# Reading a nanobody interface with a glyoxalase-like protein

The starting design is a nanobody (VHH) that sits against a glyoxalase-like domain-containing protein from Gammaproteobacteria.

Target: MERFPDIEIYLAVADVDAITQWLRQALDDNTLTLNRAGKGIWRGRTTDAERSIGIMLVERAADGYASLWFDCDATPWLRDADCARDAARELGCEARCSLGGWQPGDDPDRFWQVTPDGRESTIEWPDSGR

Starting nanobody: QVQLQESGGGLVAAGGSLRLSCAASGNTDNLYIFGWYRQAPGKERELVASIVYGVITNYADSVKGRFTISRDNAKNTVYLAMASLKPEDTAVYYCAASSFGRIRLARGGEGSYSYWGQGTQVTVSS

Computed backbone of the complex, before any changes:
């Protein structure tokens, strides 16, 4: 499977401090911080200039779920699902991600769900504004 | 509960410029993504540009370097600045939006957007 150019996952709980602590370990950057960049929006960037990873956390991005986005392919995760598995295990909360779906014709409502106990399945998660 | 209104279309000579506007009204809290689509006669509607959280942008290859999407949060308005226009840019341009925060899927198909405007015609003469 080819490495994704970026990583985007959703988290049932937006615990900024817990997420920051997890990311310090996962991205090997003990100085990483997430700083408020707007209402419910947090941004950070790793300090390694050769492998700079931009991070955005939005606390209530969809149906009360937070979104967590990494802007490049330099993360330790090959695909979104790899990140979602780690997040679910390390944060102890449900995680979701798209099944790839950024091409025309892809189903934008199908997501991969990872439960805190490691169960995985495809779910339907439509835009509730529809 | 969200209405989108495009404006700024019209007739322009090749090489010219236009600036499209999309004004959002209604329950506009948490409108996280906006996209501009276009549809030429006999063609499928295609994504031209998208903007997520007001800062993350994406463009179709055919418009890169010529078009710029931007958002004015104070006015709930999204813009598409179009320069170096070509006859092939002739189309009806549609504004689209969603309150489902997604960066990757904002570059995907039309199903990523819940709200759509009525469209504004852009005609580029040779």
């Amino acid at each position: 499977m080819e490495r994704f150019p970026d990583i985007e996952i959703y988290l049932a709980v937006a615990d900024v401090d817990a997420i920051t602590q997890w990311l310090r370990q996962a991205l090997d950057d003990n100085t990483l911080t997430l700083n408020r960049a707007g209402k419910g929006i947090w941004r950070g960037r790793t300090t390694d200039a050769e492998r700079s990873i931009g991070i955005m956390l939005v606390e209530r991005a969809a149906d009360g779920y937070a979104s967590l986005w990494f802007d490049c392919d330099a993360t330790p995760w090959l695909r979104d699902a790899d990140c979602a598995r780690d997040a679910a295990r390390e944060l102890g909360c449900e995680a979701r991600c798209s099944l790839g779906g950024w091409q025309p014709g892809d189903d934008p409502d199908r997501f991969w769900q990872v439960t805190p106990d490691g169960r995985e399945s495809t779910i339907e998660w439509p835009d509730s504004g529809r | 509960q969200v209405q989108l209104q495009e404006s700024g279309g019209g007739l322009v000579a090749a090489g010219g410029s236009l600036r499209l506007s999309c004004a959002a009204s209604g329950n506009t809290d948490n409108l996280y993504i906006f996209g501009w689509y276009r549809q030429a006669p006999g063609k499928e509607r295609e994504l031209v540009a998208s903007i997520v959280y007001g800062v993350i942008t994406n463009y179709a290859d055919s418009v890169k370097g010529r078009f710029t999407i931007s958002r004015d949060n104070a006015k709930n308005t999204v813009y598409l600045a179009m320069a170096s226009l070509k006859p092939e840019d002739t189309a009806v341009y549609y504004c689209a939006a969603s309150s489902f925060g997604r960066i990757r899927l904002a570059r995907g198909g039309e199903g990523s957007y819940s709200y759509w405007g009525q469209g504004t015609q852009v005609t580029v003469s040779s």

The nanobody's CDR1 meets the target loop at R60 and A61, and CDR2 lies on strands bearing M56, V58 and W69. CDR3 stretches from target D6 and E8 across to W125 and D127.

Numbering is sequential along each chain, not by an antibody scheme, and residues below are the nanobody's unless marked as the target's. All structures and binding outcomes here are computed, not measured.

## 1. Y53→R

How does Y53→R in CDR2 change affinity for the target? It is predicted to lower it sharply. Y53 rests on target M56 and V58 and hydrogen-bonds to target S67. The mutant cannot be placed reliably, but a charged side chain probably suits this largely nonpolar patch poorly.

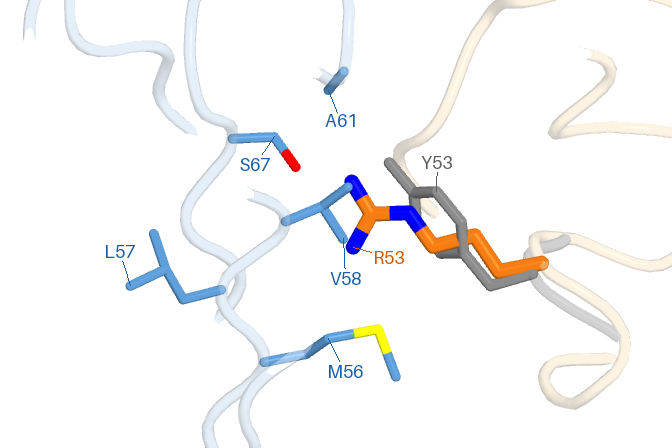
Y53→R is overlaid on the earlier pose near target M56, V58 and S67, with the old side chain gray, the new orange and the target blue. In every panel, a dashed line is a polar contact in that particular model; the text follows the consensus of the predictions, so the two can differ.

## 2. G101→L

Is G101→L in CDR3 harmful or helpful? Harmful, the prediction says. Leucine keeps glycine's backbone hydrogen bonds to target Y10 and A61 and adds packing against target V58 and A61. However, Y53 loses its bond to target S67, so the extra bulk may disturb CDR2.

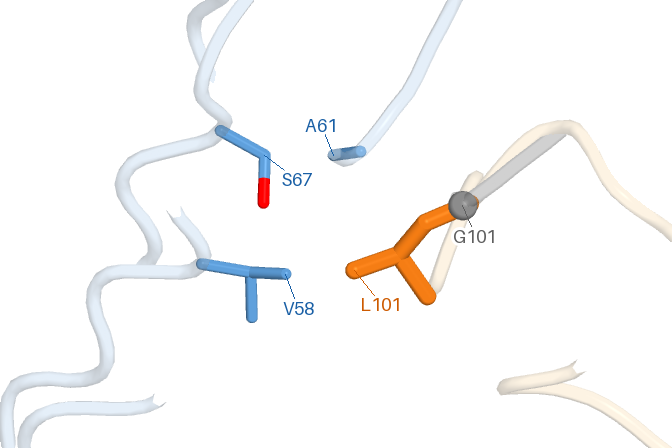
G101→L is shown with target V58, A61 and S67.

## 3. F100→L

Does the CDR3 mutant F100→L show enhanced affinity over the current lead? No, predicted affinity is greatly diminished. The phenylalanine ring lies among target Y10, A62, F111, W125, P126 and D127. Leucine retains only target A62 and D127, apparently falling short of the aromatic residues.

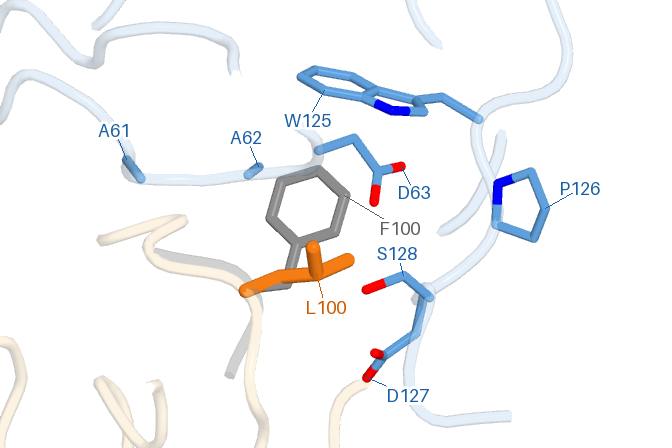
F100→L is shown with target A62, W125 and D127.

## 4. Y53→S and F100→V

How do Y53→S and F100→V together affect affinity? They are expected to lower it greatly. No dependable pose emerges. Small side chains presumably cannot replace the rings that covered target M56 and V58 from CDR2 and target Y10, F111 and W125 from CDR3, though each change's share is unknown.

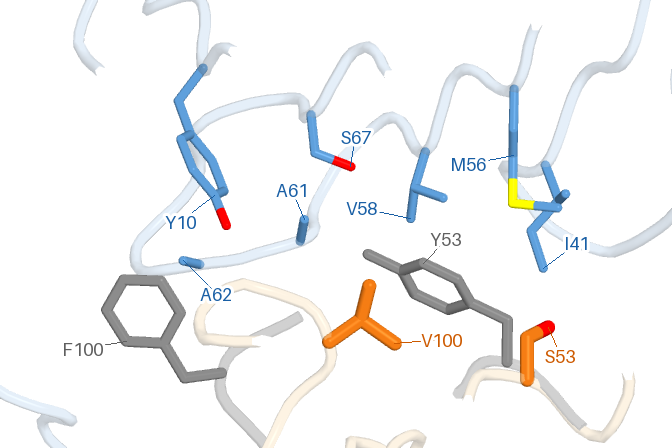
Y53→S and F100→V are overlaid on the earlier pose near target Y10, M56 and V58.

## 5. F100→V and G108→A

Is pairing F100→V with G108→A in CDR3 harmful or helpful? Very harmful, by prediction. Valine leaves the aromatic cluster and only grazes target A61 and A62, while G101 loses its bond to target Y10. A108 reaches target W102, where glycine made no lasting contact, but this seems too little to compensate.

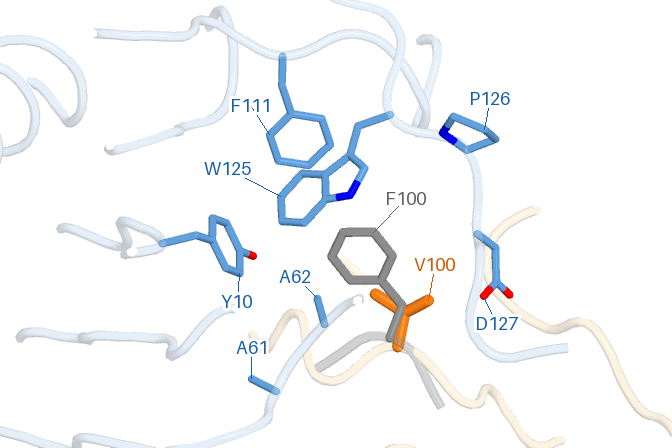
F100→V is shown with target Y10, F111 and W125.

## 6. F100→I and S114→N

Do F100→I and S114→N in CDR3 enhance affinity over the current lead? No, computed affinity falls steeply. Isoleucine meets target G129 instead of the aromatic cluster, and N114 gives up serine's contacts with target D127 and R130. Either loss could contribute.

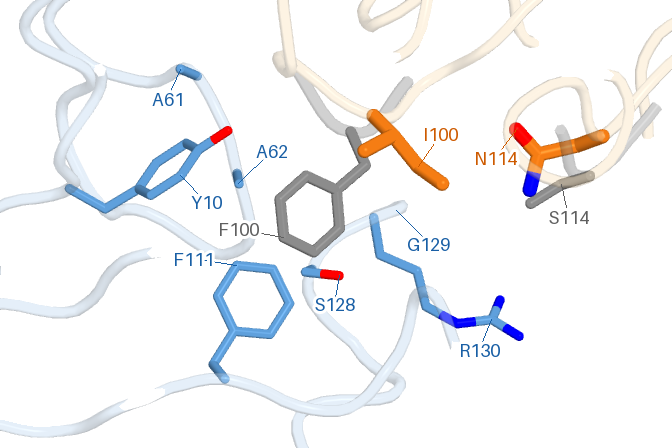
F100→I and S114→N are shown with target Y10, F111, G129 and R130.

## 7. S114→H

How does S114→H alone change affinity? It is predicted to lower it. Histidine lies against target D127, G129 and R130 but lacks serine's hydrogen bond to the aspartate. A small hydroxyl may serve that carboxylate better than broader packing does.

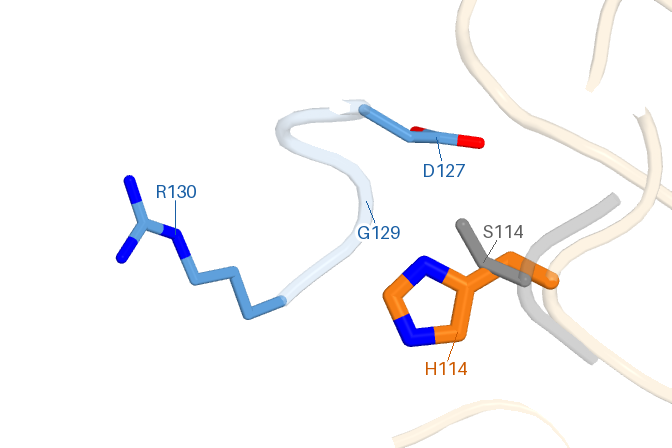
S114→H is shown with target D127, G129 and R130.

## 8. S99→N and L105→G

Are S99→N and L105→G in CDR3 harmful or helpful? Helpful, according to the prediction, and this mutant replaces the starting design as the current lead. N99 extends serine's light contacts to target S128 and G129, while G105 gives up leucine's packing against target W102 and P108. These contacts do not explain the gain, and neither change can take sole credit.

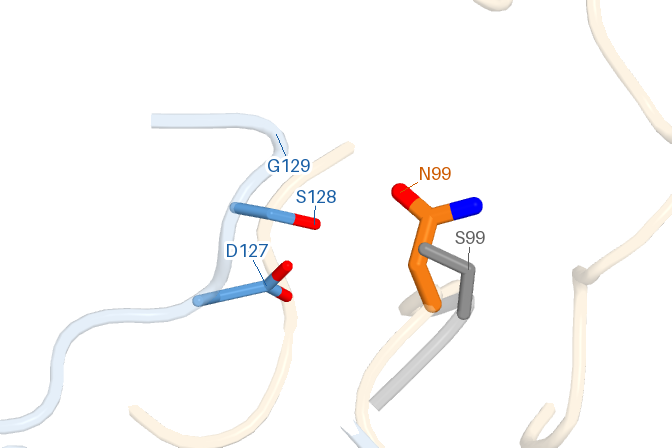
S99→N is shown with target D127, S128 and G129.

## 9. Y32→N and F100→M

Does the mutant with Y32→N and F100→M show enhanced affinity over the current lead? Yes, predicted affinity is enhanced, and both changes carry forward. In CDR1, tyrosine's packing and its bond to the backbone of target R60 give way to a hydrogen bond with the backbone of target A61.

M100 loses target Y10 but keeps target A62, F111 and W125, and its backbone bonds to target D127. A flexible, unbranched chain may reach where leucine, valine and isoleucine cannot, although neither change is tested alone.

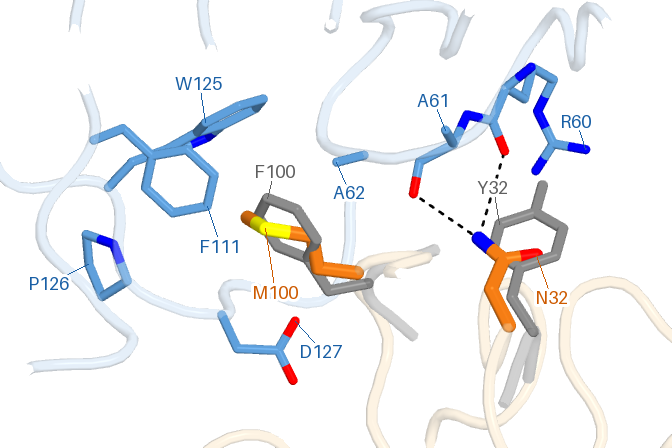
Y32→N and F100→M are shown with target R60, A61, F111 and W125.

## 10. R104→V

What does R104→V in CDR3 do to affinity? It is expected to lower it sharply. Arginine forms salt bridges with target D6 and D80 and leans on target F4. Valine keeps the backbone bond to target E8 and touches target W102, but cannot pair with the acids, which probably explains the drop.

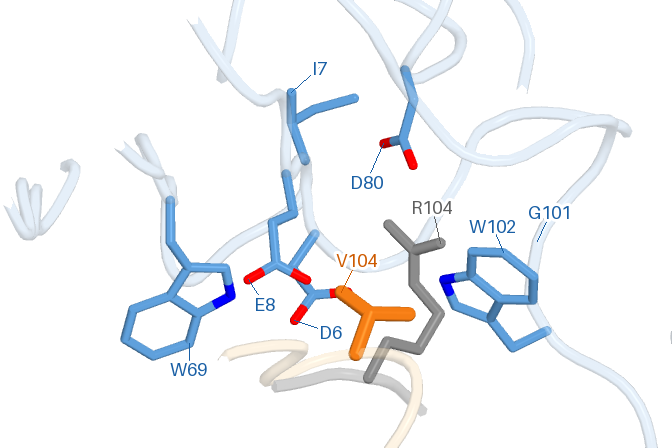
R104→V is shown with target D6, E8, D80 and W102.

## 11. R102→Q and Y115→T

Are R102→Q and Y115→T in CDR3 harmful or helpful? Very harmful, as modelled. Glutamine stays against target W102 and bonds to target S98, but loses arginine's packing and hydrogen bond at target P108. T115 drops tyrosine's faint contact with target D127. The two effects cannot be separated.

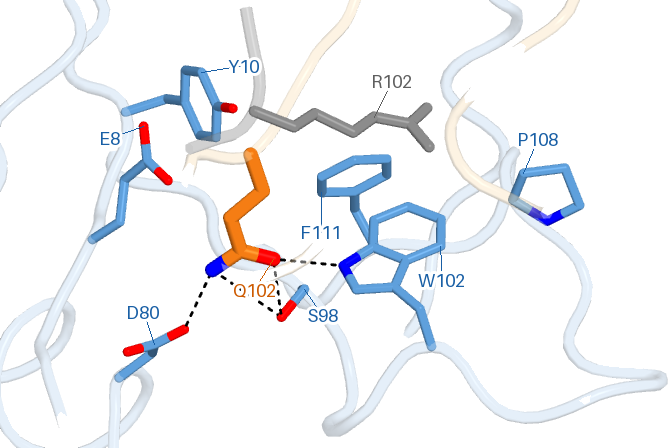
R102→Q is shown with target S98, W102 and P108.

## 12. I33→T

Does I33→T in CDR1 enhance affinity over the current lead? Yes, computed affinity rises, and the change is kept. Neither side chain holds a contact with the target, so the effect is probably indirect. Elsewhere, M100 gains target Y10 and G109 forms a backbone bond with target W102, while some contacts lapse, including the bond from S98 to target D127.

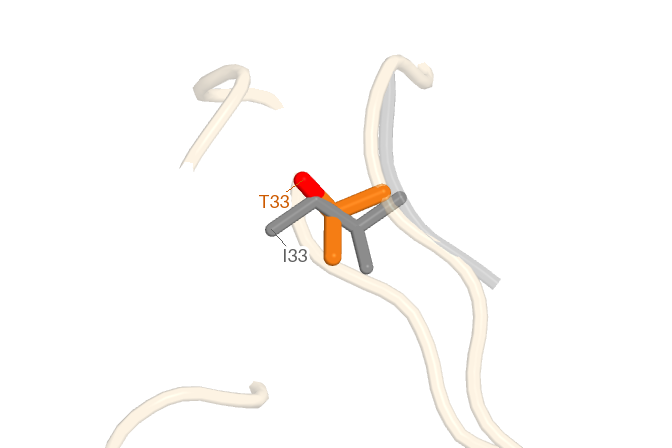
I33→T is shown with no target residue near enough to draw.

## 13. R107→Y and Y115→S

How do R107→Y and Y115→S in CDR3 change affinity? They are predicted to lower it. Neither new residue engages the target, so R107's salt bridge to target D6 and Y115's light touch on target D127 disappear. The lost charge is a plausible cause, but position 115 may matter too.

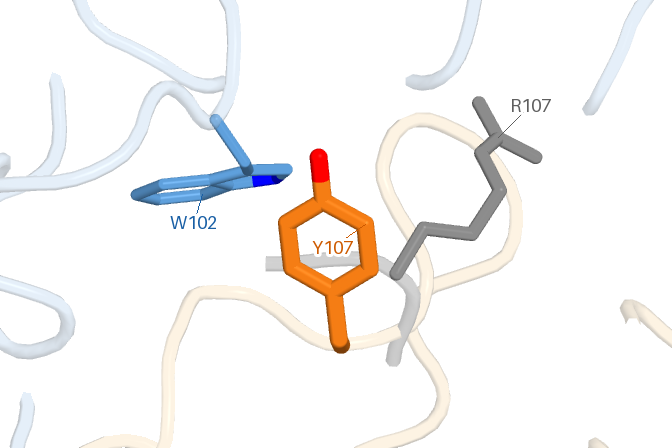
R107→Y is shown near target W102, with the old binder overlaid on the new pose.

## 14. Y53→H

Is Y53→H harmful or helpful? Very harmful, the prediction indicates. Histidine preserves the packing against target M56, V58 and A61 but loses the hydrogen bond to target S67. This suggests that tyrosine's hydroxyl matters, though M100 also loses target Y10 and G109 its bond to target W102.

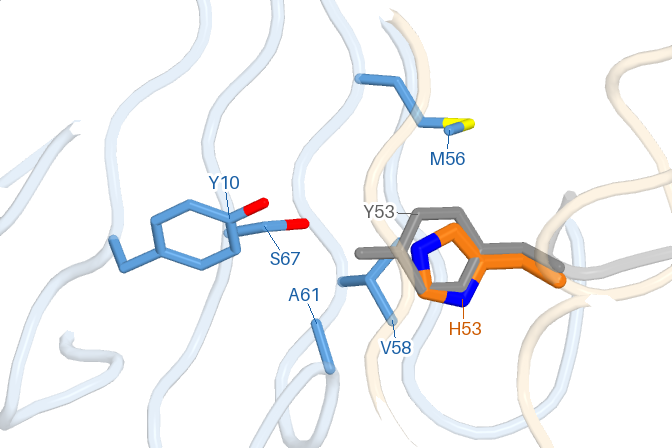
Y53→H is shown with target M56, V58, A61 and S67.

## 15. R104→L

Does the R104→L mutant show enhanced affinity over the current lead? No, modelled affinity is greatly diminished. Leucine finds no lasting contact, the salt bridges to target D6 and D80 vanish, and the nanobody shifts. As with valine, a nonpolar side chain seems a poor match for this acidic site.

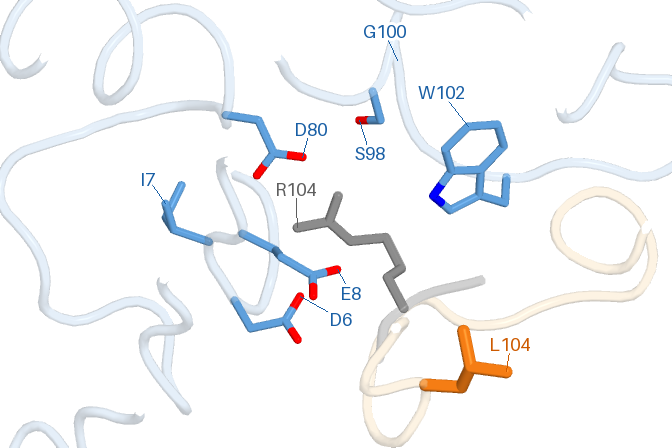
R104→L is shown with target D6, E8 and D80.

## 16. N32→I and G105→S

How do N32→I and G105→S change affinity? They are expected to lower it. I32 trades the hydrogen bond with target A61 for packing against target V58 and A61, while S105, like glycine, only brushes the target. The pose moves, and V55 and I56 lose target M56. That rearrangement may be the cost, and either change could drive it.

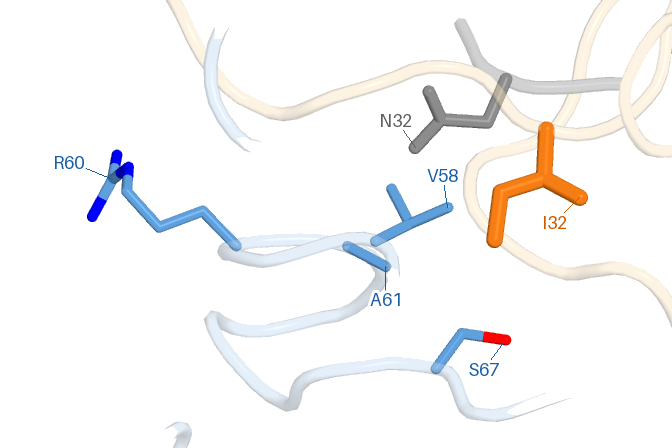
N32→I is shown with target V58, R60 and A61.

## What this target wants

The best design is mutant 12, which carries Y32→N, I33→T, S99→N, F100→M and L105→G. It is predicted to bind far better than the start, with a confidently modelled interface.

Final nanobody: QVQLQESGGGLVAAGGSLRLSCAASGNTDNLNTFGWYRQAPGKERELVASIVYGVITNYADSVKGRFTISRDNAKNTVYLAMASLKPEDTAVYYCAASNMGRIRGARGGEGSYSYWGQGTQVTVSS

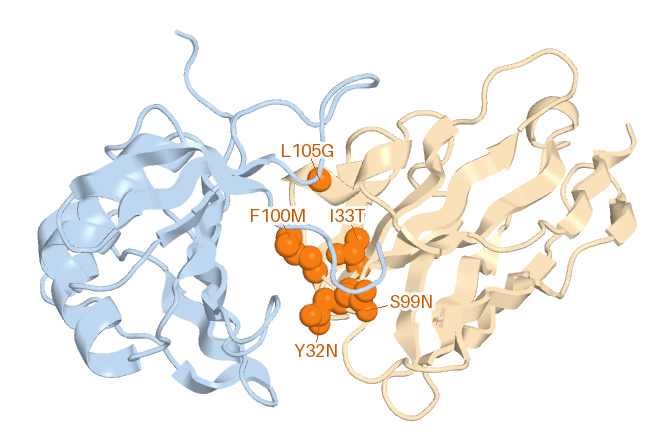
The whole final complex shows the target in pale blue, the binder in pale orange and the changed side chains as orange spheres.

The predictions favor an interface carried by positions 53, 100 and 104. Tyrosine at 53 covers target M56 and V58 while bonding to target S67. Methionine or phenylalanine at 100 reaches target Y10, F111 and W125. Arginine at 104 pairs with target D6 and D80.

Around these, they favor glycine at 101, serine at 114 beside target D127, and threonine at 33. Support for N32, N99, R102, G105, R107 and Y115 comes only from paired changes and is less certain.

They disfavor branched aliphatic side chains at 100 or 104, arginine or histidine at 53, and added bulk at 101 or 114, where extra packing comes with a lost hydrogen bond.